Designing a minibinder against an HTH marR-type domain

A glutamate stands out in this target's binding site, an acidic side chain set among leucines and tyrosines. The target is an HTH marR-type domain-containing protein from Candidatus Pacearchaeota, and the binder is a helical minibinder of 79 residues.

Target sequence: MAARNLLKYREFVDTRILSDYLETARRIQEGFRITGSQLEVLLYVGNENCDGDISERDIRRSLNMSKSTTSVGISGLAEKGLAVKTRRATFSKVYVSLTVKGKGVYDAIKCGIPST

Starting binder: EEDFKKIAKLLEKFARKIKNPKAKKKVKSYINVLKEGKGSPEELRKIANKVLKLLIKSGVNGALALLILRMLFRIIAKQ

The two are predicted to dock like this:
Amino acid sequence: MAARNLLKYREFVDTRILSDYLETARRIQEGFRITGSQLEVLLYVGNENCDGDISERDIRRSLNMSKSTTSVGISGLAEKGLAVKTRRATFSKVYVSLTVKGKGVYDAIKCGIPST
Amino acid sequence: EEDFKKIAKLLEKFARKIKNPKAKKKVKSYINVLKEGKGSPEELRKIANKVLKLLIKSGVNGALALLILRMLFRIIAKQ
């Protein structure tokens, strides 16, 4: 049942795009030693970075992730020097931005995935 | 489904980066269908695929495409 449903869905998604994505994601995760959740957070923050500060809530809701998964993903990126957490006292909100190193990883991904 | 509605909201946010007004309007119409969630799961999957292809053709960068595809695959795996 589950395997048949996944096969049918793959028939609707362009398999060339899906294959490129899966290989690219695998190489990125192995090369930078980050998890899939960390990759999603990094890509989201990188894509949104020019629009201002991004809260943990924004990341969690936009990526449809649990609070714990989001927190672990952000902390993992921060531990690796790719992101910075900032707590604003006024609203007790956690804000996330990429470091110079994190932006470098994002830019490398952006330049390494051609538009087709 | 509710998951397609969440993908549609993310896609709408990034669709504003499309500069061609004709392509932007077409993508937004497909996104609205996803937001309503009307139709069979197979019909909604076809529309999501069309939106993704249009975003890529419209110059949406590969990092955004990677994020959207990662999220889409994660949602499918829940089923």

That glutamate is target E40, and binder R70 and R74 start out paired with it. They lie on the binder's helix 4, which supplies most of the interface, with help from helix 3. All structures here are computed rather than measured, so read every effect on binding as a prediction.

1. Q: What happens with R70M, on helix 4? A: The variant scores above the starting design and becomes the running best. The arginine lay against target G36 and E40 and formed a salt bridge with the glutamate. Methionine gives up the bridge, keeps both neighbours and also reaches target A25 and L39. This patch seems to reward nonpolar packing more than a charge pair, perhaps because binder R74 is also available to partner E40.

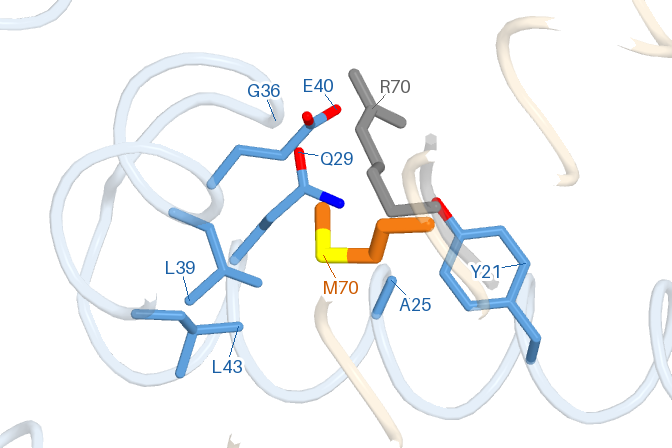
R70M, with the old side chain in gray, the new one in orange, and target residues including A25, G36, L39 and E40 in blue. Throughout, dashed lines are the polar contacts of just the one model drawn; the description keeps to bonds found in a majority of the models.

2. Q: How does F14Y, on helix 1, compare? A: It ranks about level with the running best and is not kept. Neither the phenylalanine nor the tyrosine holds a lasting contact with the target. The binder's pose shifts, but the added hydroxyl finds no steady partner across the interface.

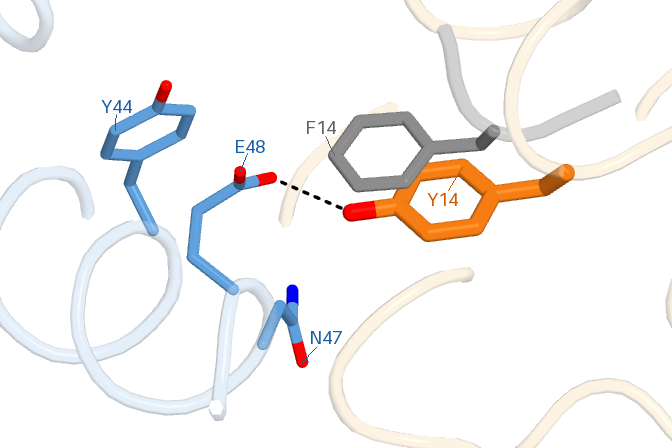
F14Y, shown with target Y44, N47 and E48.

3. Q: What comes of L69I/M71L, both on helix 4? A: The ranking is essentially unchanged, and the running best stays. Binder L69 rests on target Y21, and isoleucine keeps that contact while adding target L22. At position 71, leucine meets target L63 just as methionine did. Both swaps preserve nonpolar contact with nonpolar partners, which may be why the pair is tolerated.

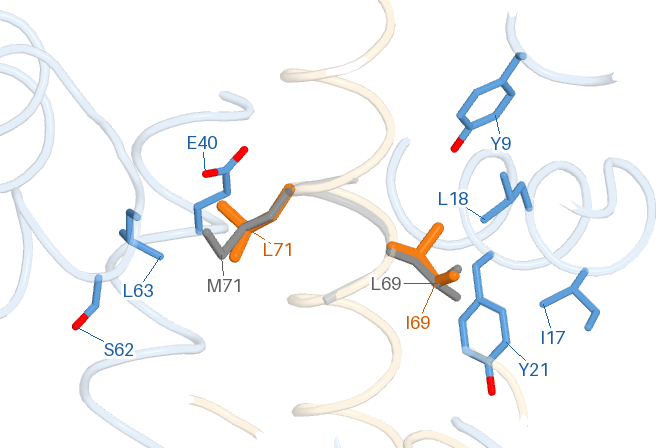
L69I/M71L among target residues including I17, L18, Y21 and L63.

4. Q: Where does G62Y/L66F, near the start of helix 4, place? A: It ranks lower than the running best. Binder G62 only grazed target I113, whereas tyrosine leans on target T24 and hydrogen bonds to it. Binder L66 sat among target Y21, L43 and I113; phenylalanine leaves I113 and spreads to T24, A25, I28 and L39. Binder L69 and F73 gain contacts, while M70 loses target A25. The added bulk may disturb the seating of the helix, though this variant cannot separate the two mutations.

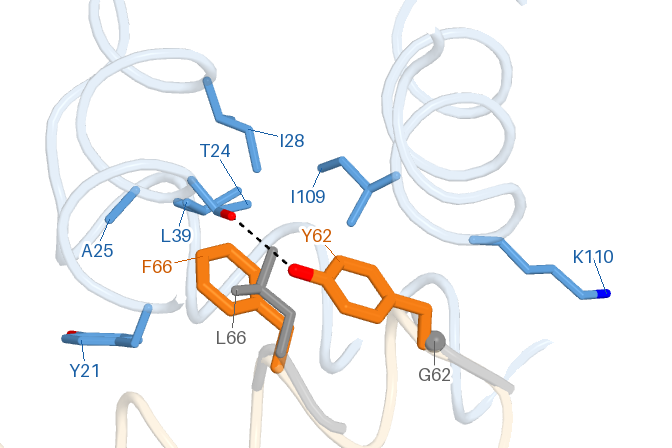
G62Y/L66F beside target residues including Y21, T24, A25 and I28.

5. Q: How does L66E fare? A: It scores far below the running best. Leucine was nestled against target Y21, L43 and I113, and with glutamate the binder cannot be placed reliably. A likely reason is the cost of taking a charged group out of water and setting it in a hydrophobic patch.

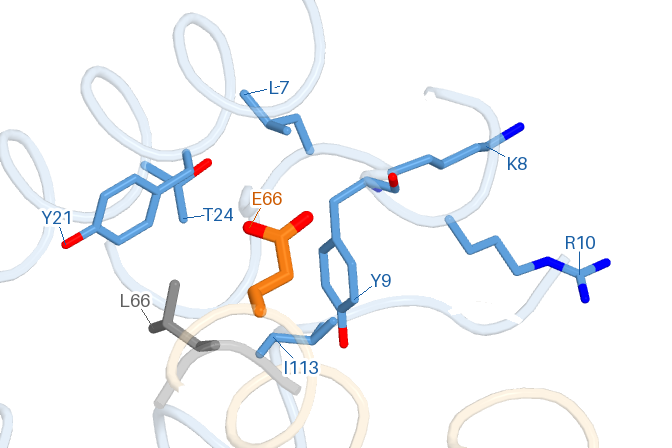
L66E laid onto the earlier design's pose, with target residues including Y21, T24 and I113.

6. Q: What does N49A/L64V do, on helices 3 and 4? A: It scores far above the running best and takes its place, so both mutations are carried forward with R70M. Binder N49 touched target V13, while alanine settles against target E11 and F12. Valine at 64 only skims target N47, where leucine had packed. Binder R45, K46 and F73 gain contacts with target K8, E11 and F12 respectively, although M70 loses target A25. The small alanine may let helix 3 sit more snugly, but neither mutation is tested alone.

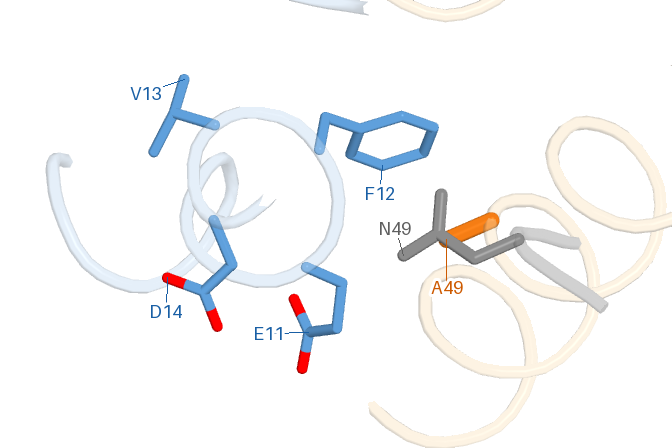
N49A with target E11, F12, V13 and D14.

7. Q: What is the effect of A48I, on helix 3? A: The variant ranks far lower than the running best. Neither side chain makes steady contact with the target, so the effect is probably indirect. Binder R45 and K46 lose target K8 and E11, and binder K6 loses its hydrogen bond to target N64. New contacts appear with target Y44, N47 and Y106. A bulky, branched residue here may alter how the binder's own helices fit together.

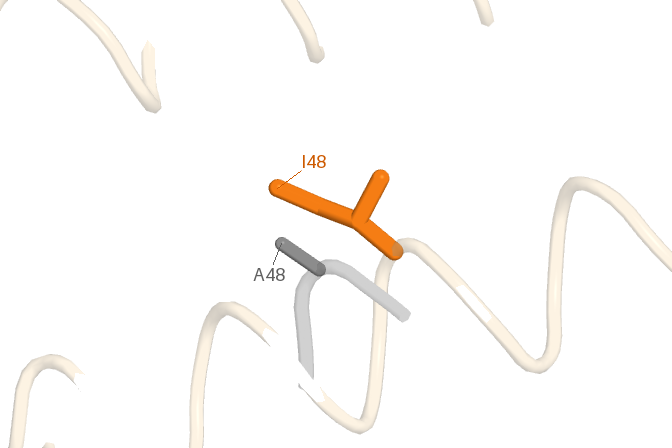
A48I, with no target residue near enough to be drawn.

8. Q: How does I56N/A63R, on helices 3 and 4, turn out? A: It falls far below the running best in the ranking. Binder I56 lay on target Y21, and binder A63 fitted against target Y106 and K110. The variant has no dependable pose from which to read new contacts. Each mutation puts a polar or charged group where a nonpolar one was packed, so either could be responsible.

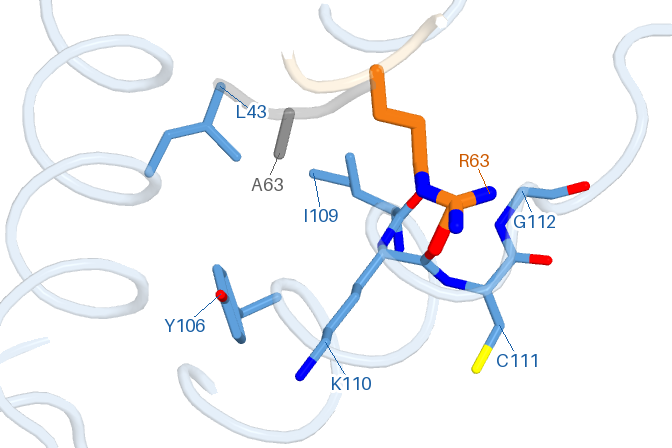
A63R with target residues including L43, Y106, I109 and K110.

9. Q: What about A63R by itself? A: This also scores far below the running best. The alanine's fit against target Y106 and K110 again gives way to an uncertain placement, so A63R is enough for a large drop, and the effect of I56N remains unknown. Arginine is probably too long for the space, and its charge may be unwelcome beside target K110.

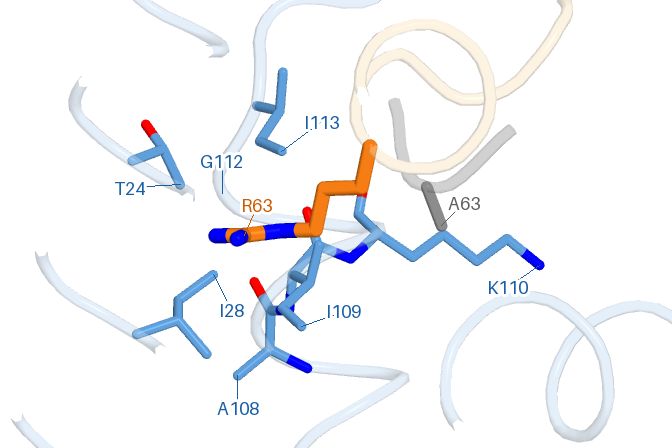
A63R laid onto the earlier design's pose, with target residues including I109, K110 and I113.

10. Q: Where does L66F rank as a single mutation? A: Far lower than the running best. Phenylalanine retains the leucine's contacts with target Y21, A25, L43 and I113 and adds T24 and L39. However, binder I56 and A65 come away from target Y21, and binder L52 from target L18. The ring may prop the surfaces apart, a reminder that one residue can touch more while its neighbours fit less well.

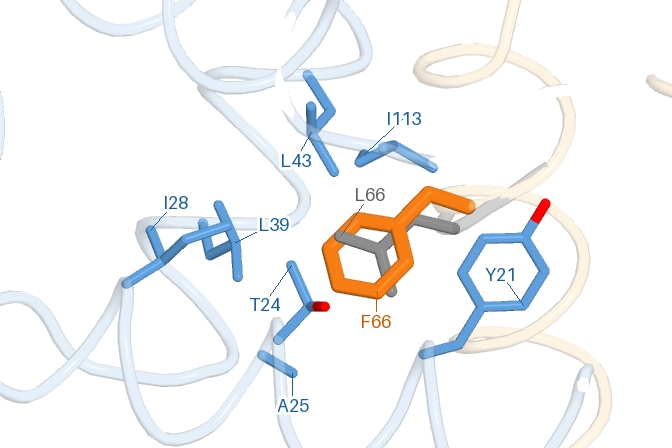
L66F among target Y21, T24, A25, I28, L39, L43 and I113.

11. Q: What follows from R45L/A77I, on helices 3 and 4? A: The pair scores below the running best. Binder R45 lay along target K8, whereas leucine merely brushes target F12. Position 77 trades a glancing touch on target Y9 for one on N5. Among other shifts, binder M70 regains target A25, but F73 leaves target F12 and the I76 backbone loses its hydrogen bond to target K8. A looser fit around K8 may matter, though the share of each mutation is unclear.

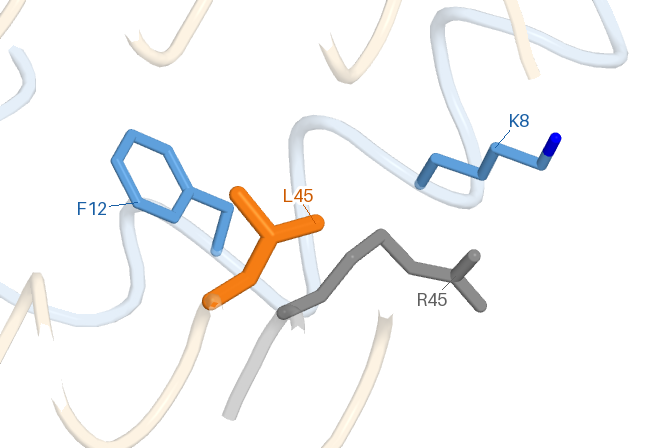
R45L with target K8 and F12.

12. Q: How does Q79W, at the binder's C-terminus, perform? A: It ranks far lower than the running best. The backbone of binder Q79 made a hydrogen bond to target K8, which tryptophan hardly reaches, and the bond from the binder's I76 backbone to K8 disappears too. The large ring seems to unsettle the end of the chain, showing how a side chain can affect contacts made by the backbone.

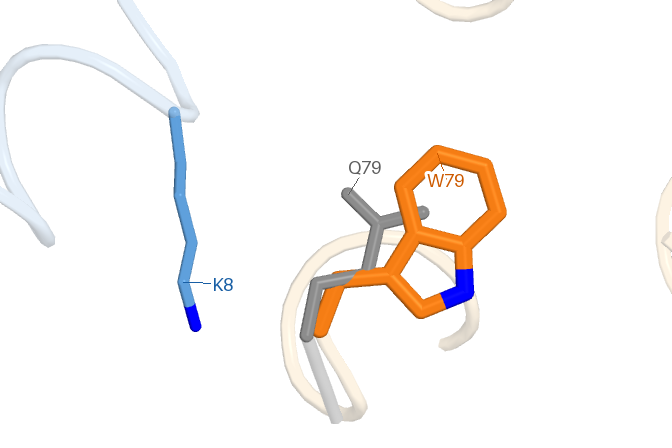
Q79W with target K8.

13. Q: What does A77E, late in helix 4, bring? A: The variant scores below the running best. Alanine had only faint contact with target Y9, and glutamate forms a hydrogen bond to it. Meanwhile, binder R45 loses target K8 and binder L52 loses target L18. The new bond apparently does not repay the packing given up on helix 3.

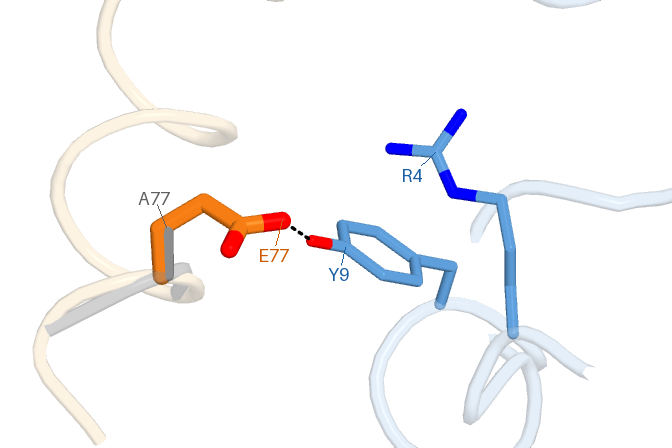
A77E with target R4 and Y9.

14. Q: How does R45K, on helix 3, compare? A: It scores far below the running best. Lysine keeps the positive charge but replaces the packing on target K8 with a light touch on F12. Binder K46 loses target E11 and the I76 backbone loses its bond to K8, although M70 regains target A25. Since neither lysine nor leucine reproduces the K8 contact, arginine's reach and flat tip may count for more than its charge.

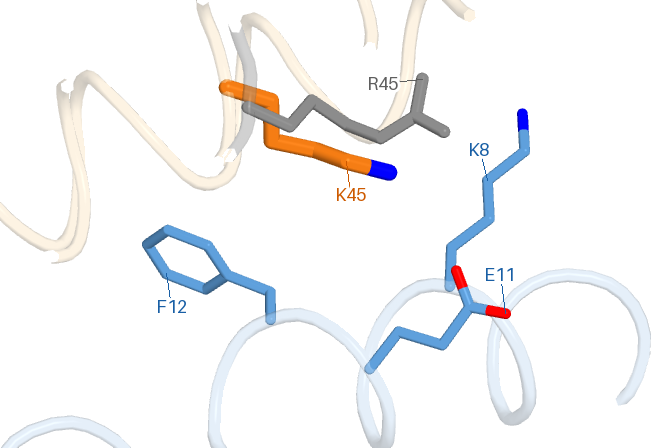
R45K with target K8, E11 and F12.

15. Q: What happens with K13R/A77E, on helices 1 and 4? A: It ranks lower than the running best. Arginine preserves the salt bridge that binder K13 made with target E48. This time E77, like the alanine, scarcely meets target Y9, and the binder's I76 backbone loses its bond to target K8. The result resembles A77E alone, suggesting that K13R changes little.

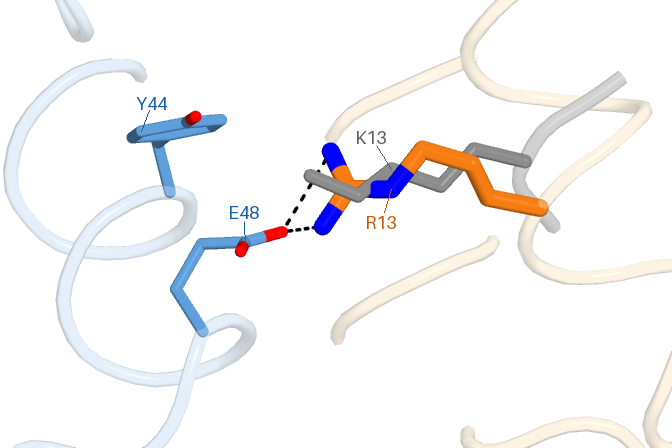
K13R with target Y44 and E48.

16. Q: How does L66F/A77E fare? A: The combination ranks far lower than the running best. Phenylalanine adds target T24, I28, L39 and I109 to the leucine's partners, while E77 grazes target M1 as well as Y9. Binder R45 moves from target K8 to F12, L52 loses target L18, and F73 loses target F12. Binder E42 also comes close to the like-charged target E11. L66F alone gives a large drop, so it could account for this one.

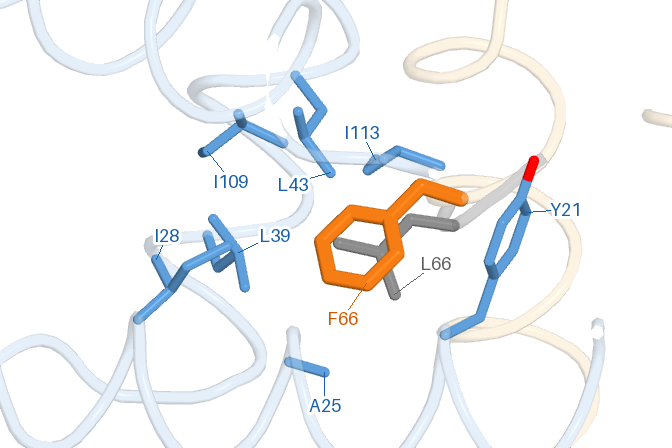
L66F with target Y21, A25, I28, L39, L43, I109 and I113.

17. Q: What comes of V60M, in the loop between helices 3 and 4? A: It scores below the running best. Valine just reached target S115, and methionine finds no regular partner. Binder K6 switches from target N64 to R61, binder K57 picks up target I17, and the I76 backbone bond to target K8 is lost. These scattered changes do not clearly explain the result.

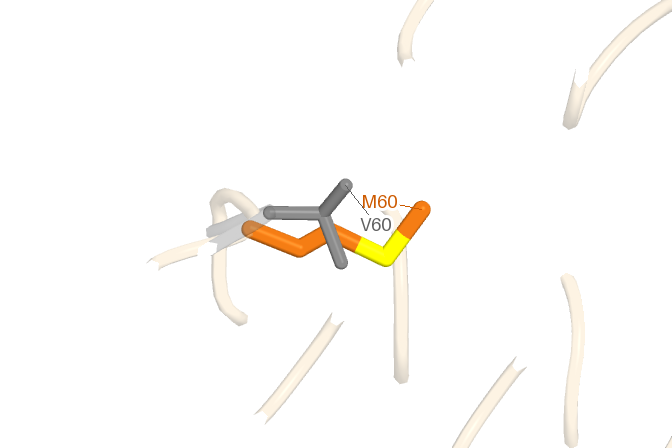
V60M, with no target residue within drawing range.

18. Q: Where does K46N, on helix 3, place? A: It ranks lower than the running best. Lysine rested against target E11, which the shorter asparagine only brushes. Binder I76 also loses its packing on target Y9 and its backbone bond to K8. A long, positive side chain plausibly suits this acidic neighbour better.

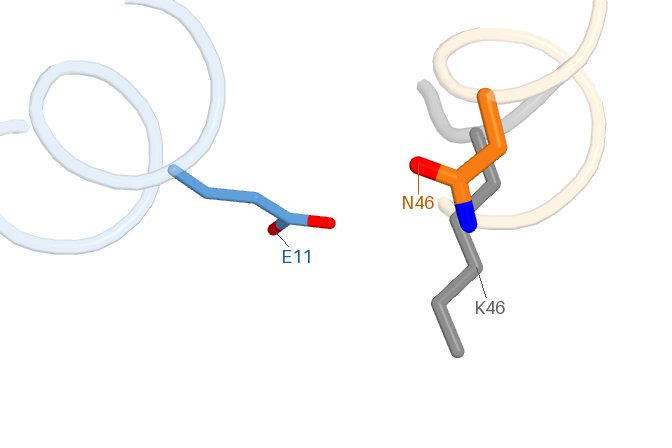
K46N with target E11.

19. Q: What is the effect of N61P, in the loop before helix 4? A: It scores about the same as the running best and is not adopted. Asparagine packed against target K110, while proline has no lasting target contact. Binder A63 loses K110 but gains a backbone hydrogen bond to target N47, and binder K6 loses its bond to target N64. The asparagine's contact appears dispensable, or else the changes offset each other.

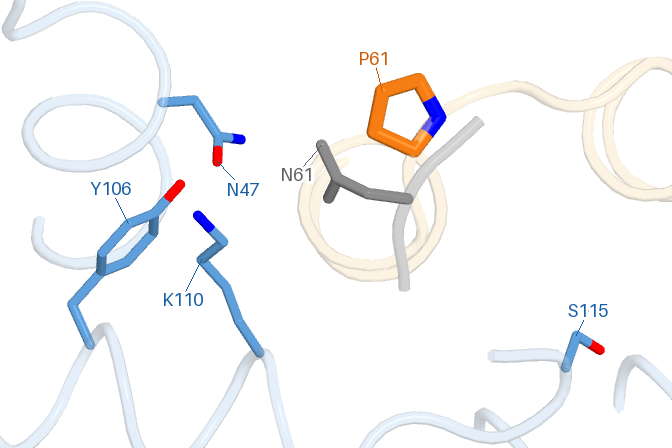
N61P with target N47, Y106, K110 and S115.

The overall best is variant 6, which carries N49A/L64V/R70M. It ranks far higher than the starting design, and its interface is predicted with confidence.

Final binder: EEDFKKIAKLLEKFARKIKNPKAKKKVKSYINVLKEGKGSPEELRKIAAKVLKLLIKSGVNGAVALLILMMLFRIIAKQ

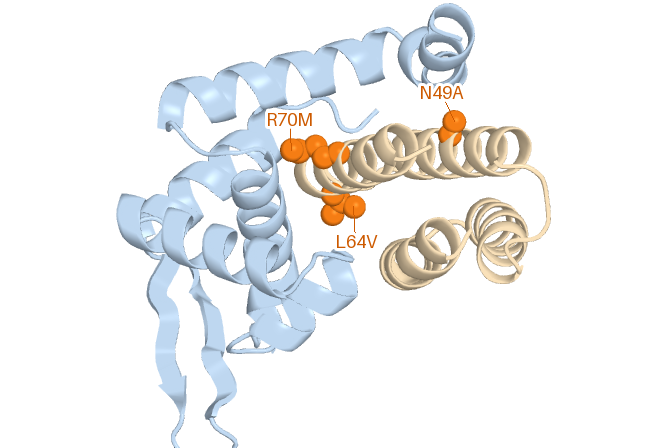
The whole final complex, with the target in pale blue, the binder in pale orange and the N49A/L64V/R70M side chains as orange spheres.

The predictions favor a binder whose helix 4 presents a closely fitted nonpolar face. That means a small alanine at 63 against target Y106 and K110, leucine at 66 among target Y21, A25, L43 and I113, and methionine at 70 beside target G36 and L39. Positions 69 and 71 tolerate the similar nonpolar residues tried. Binder L67 and F73 extend this face and R74 pairs with target E40, though none of these is varied.

Around target K8, E11 and F12, the models favor arginine at binder position 45, lysine at 46, and a C-terminus that keeps A77 and Q79 and offers its backbone to K8. Alanine at 49 is favored together with valine at 64. The changes to avoid, on these predictions, are charge or aromatic bulk at 66, arginine at 63, and larger side chains at 48, 60, 77 and 79, where the original side chains have little direct contact with the target. An added contact is best judged by whether the rest of the interface stays in place.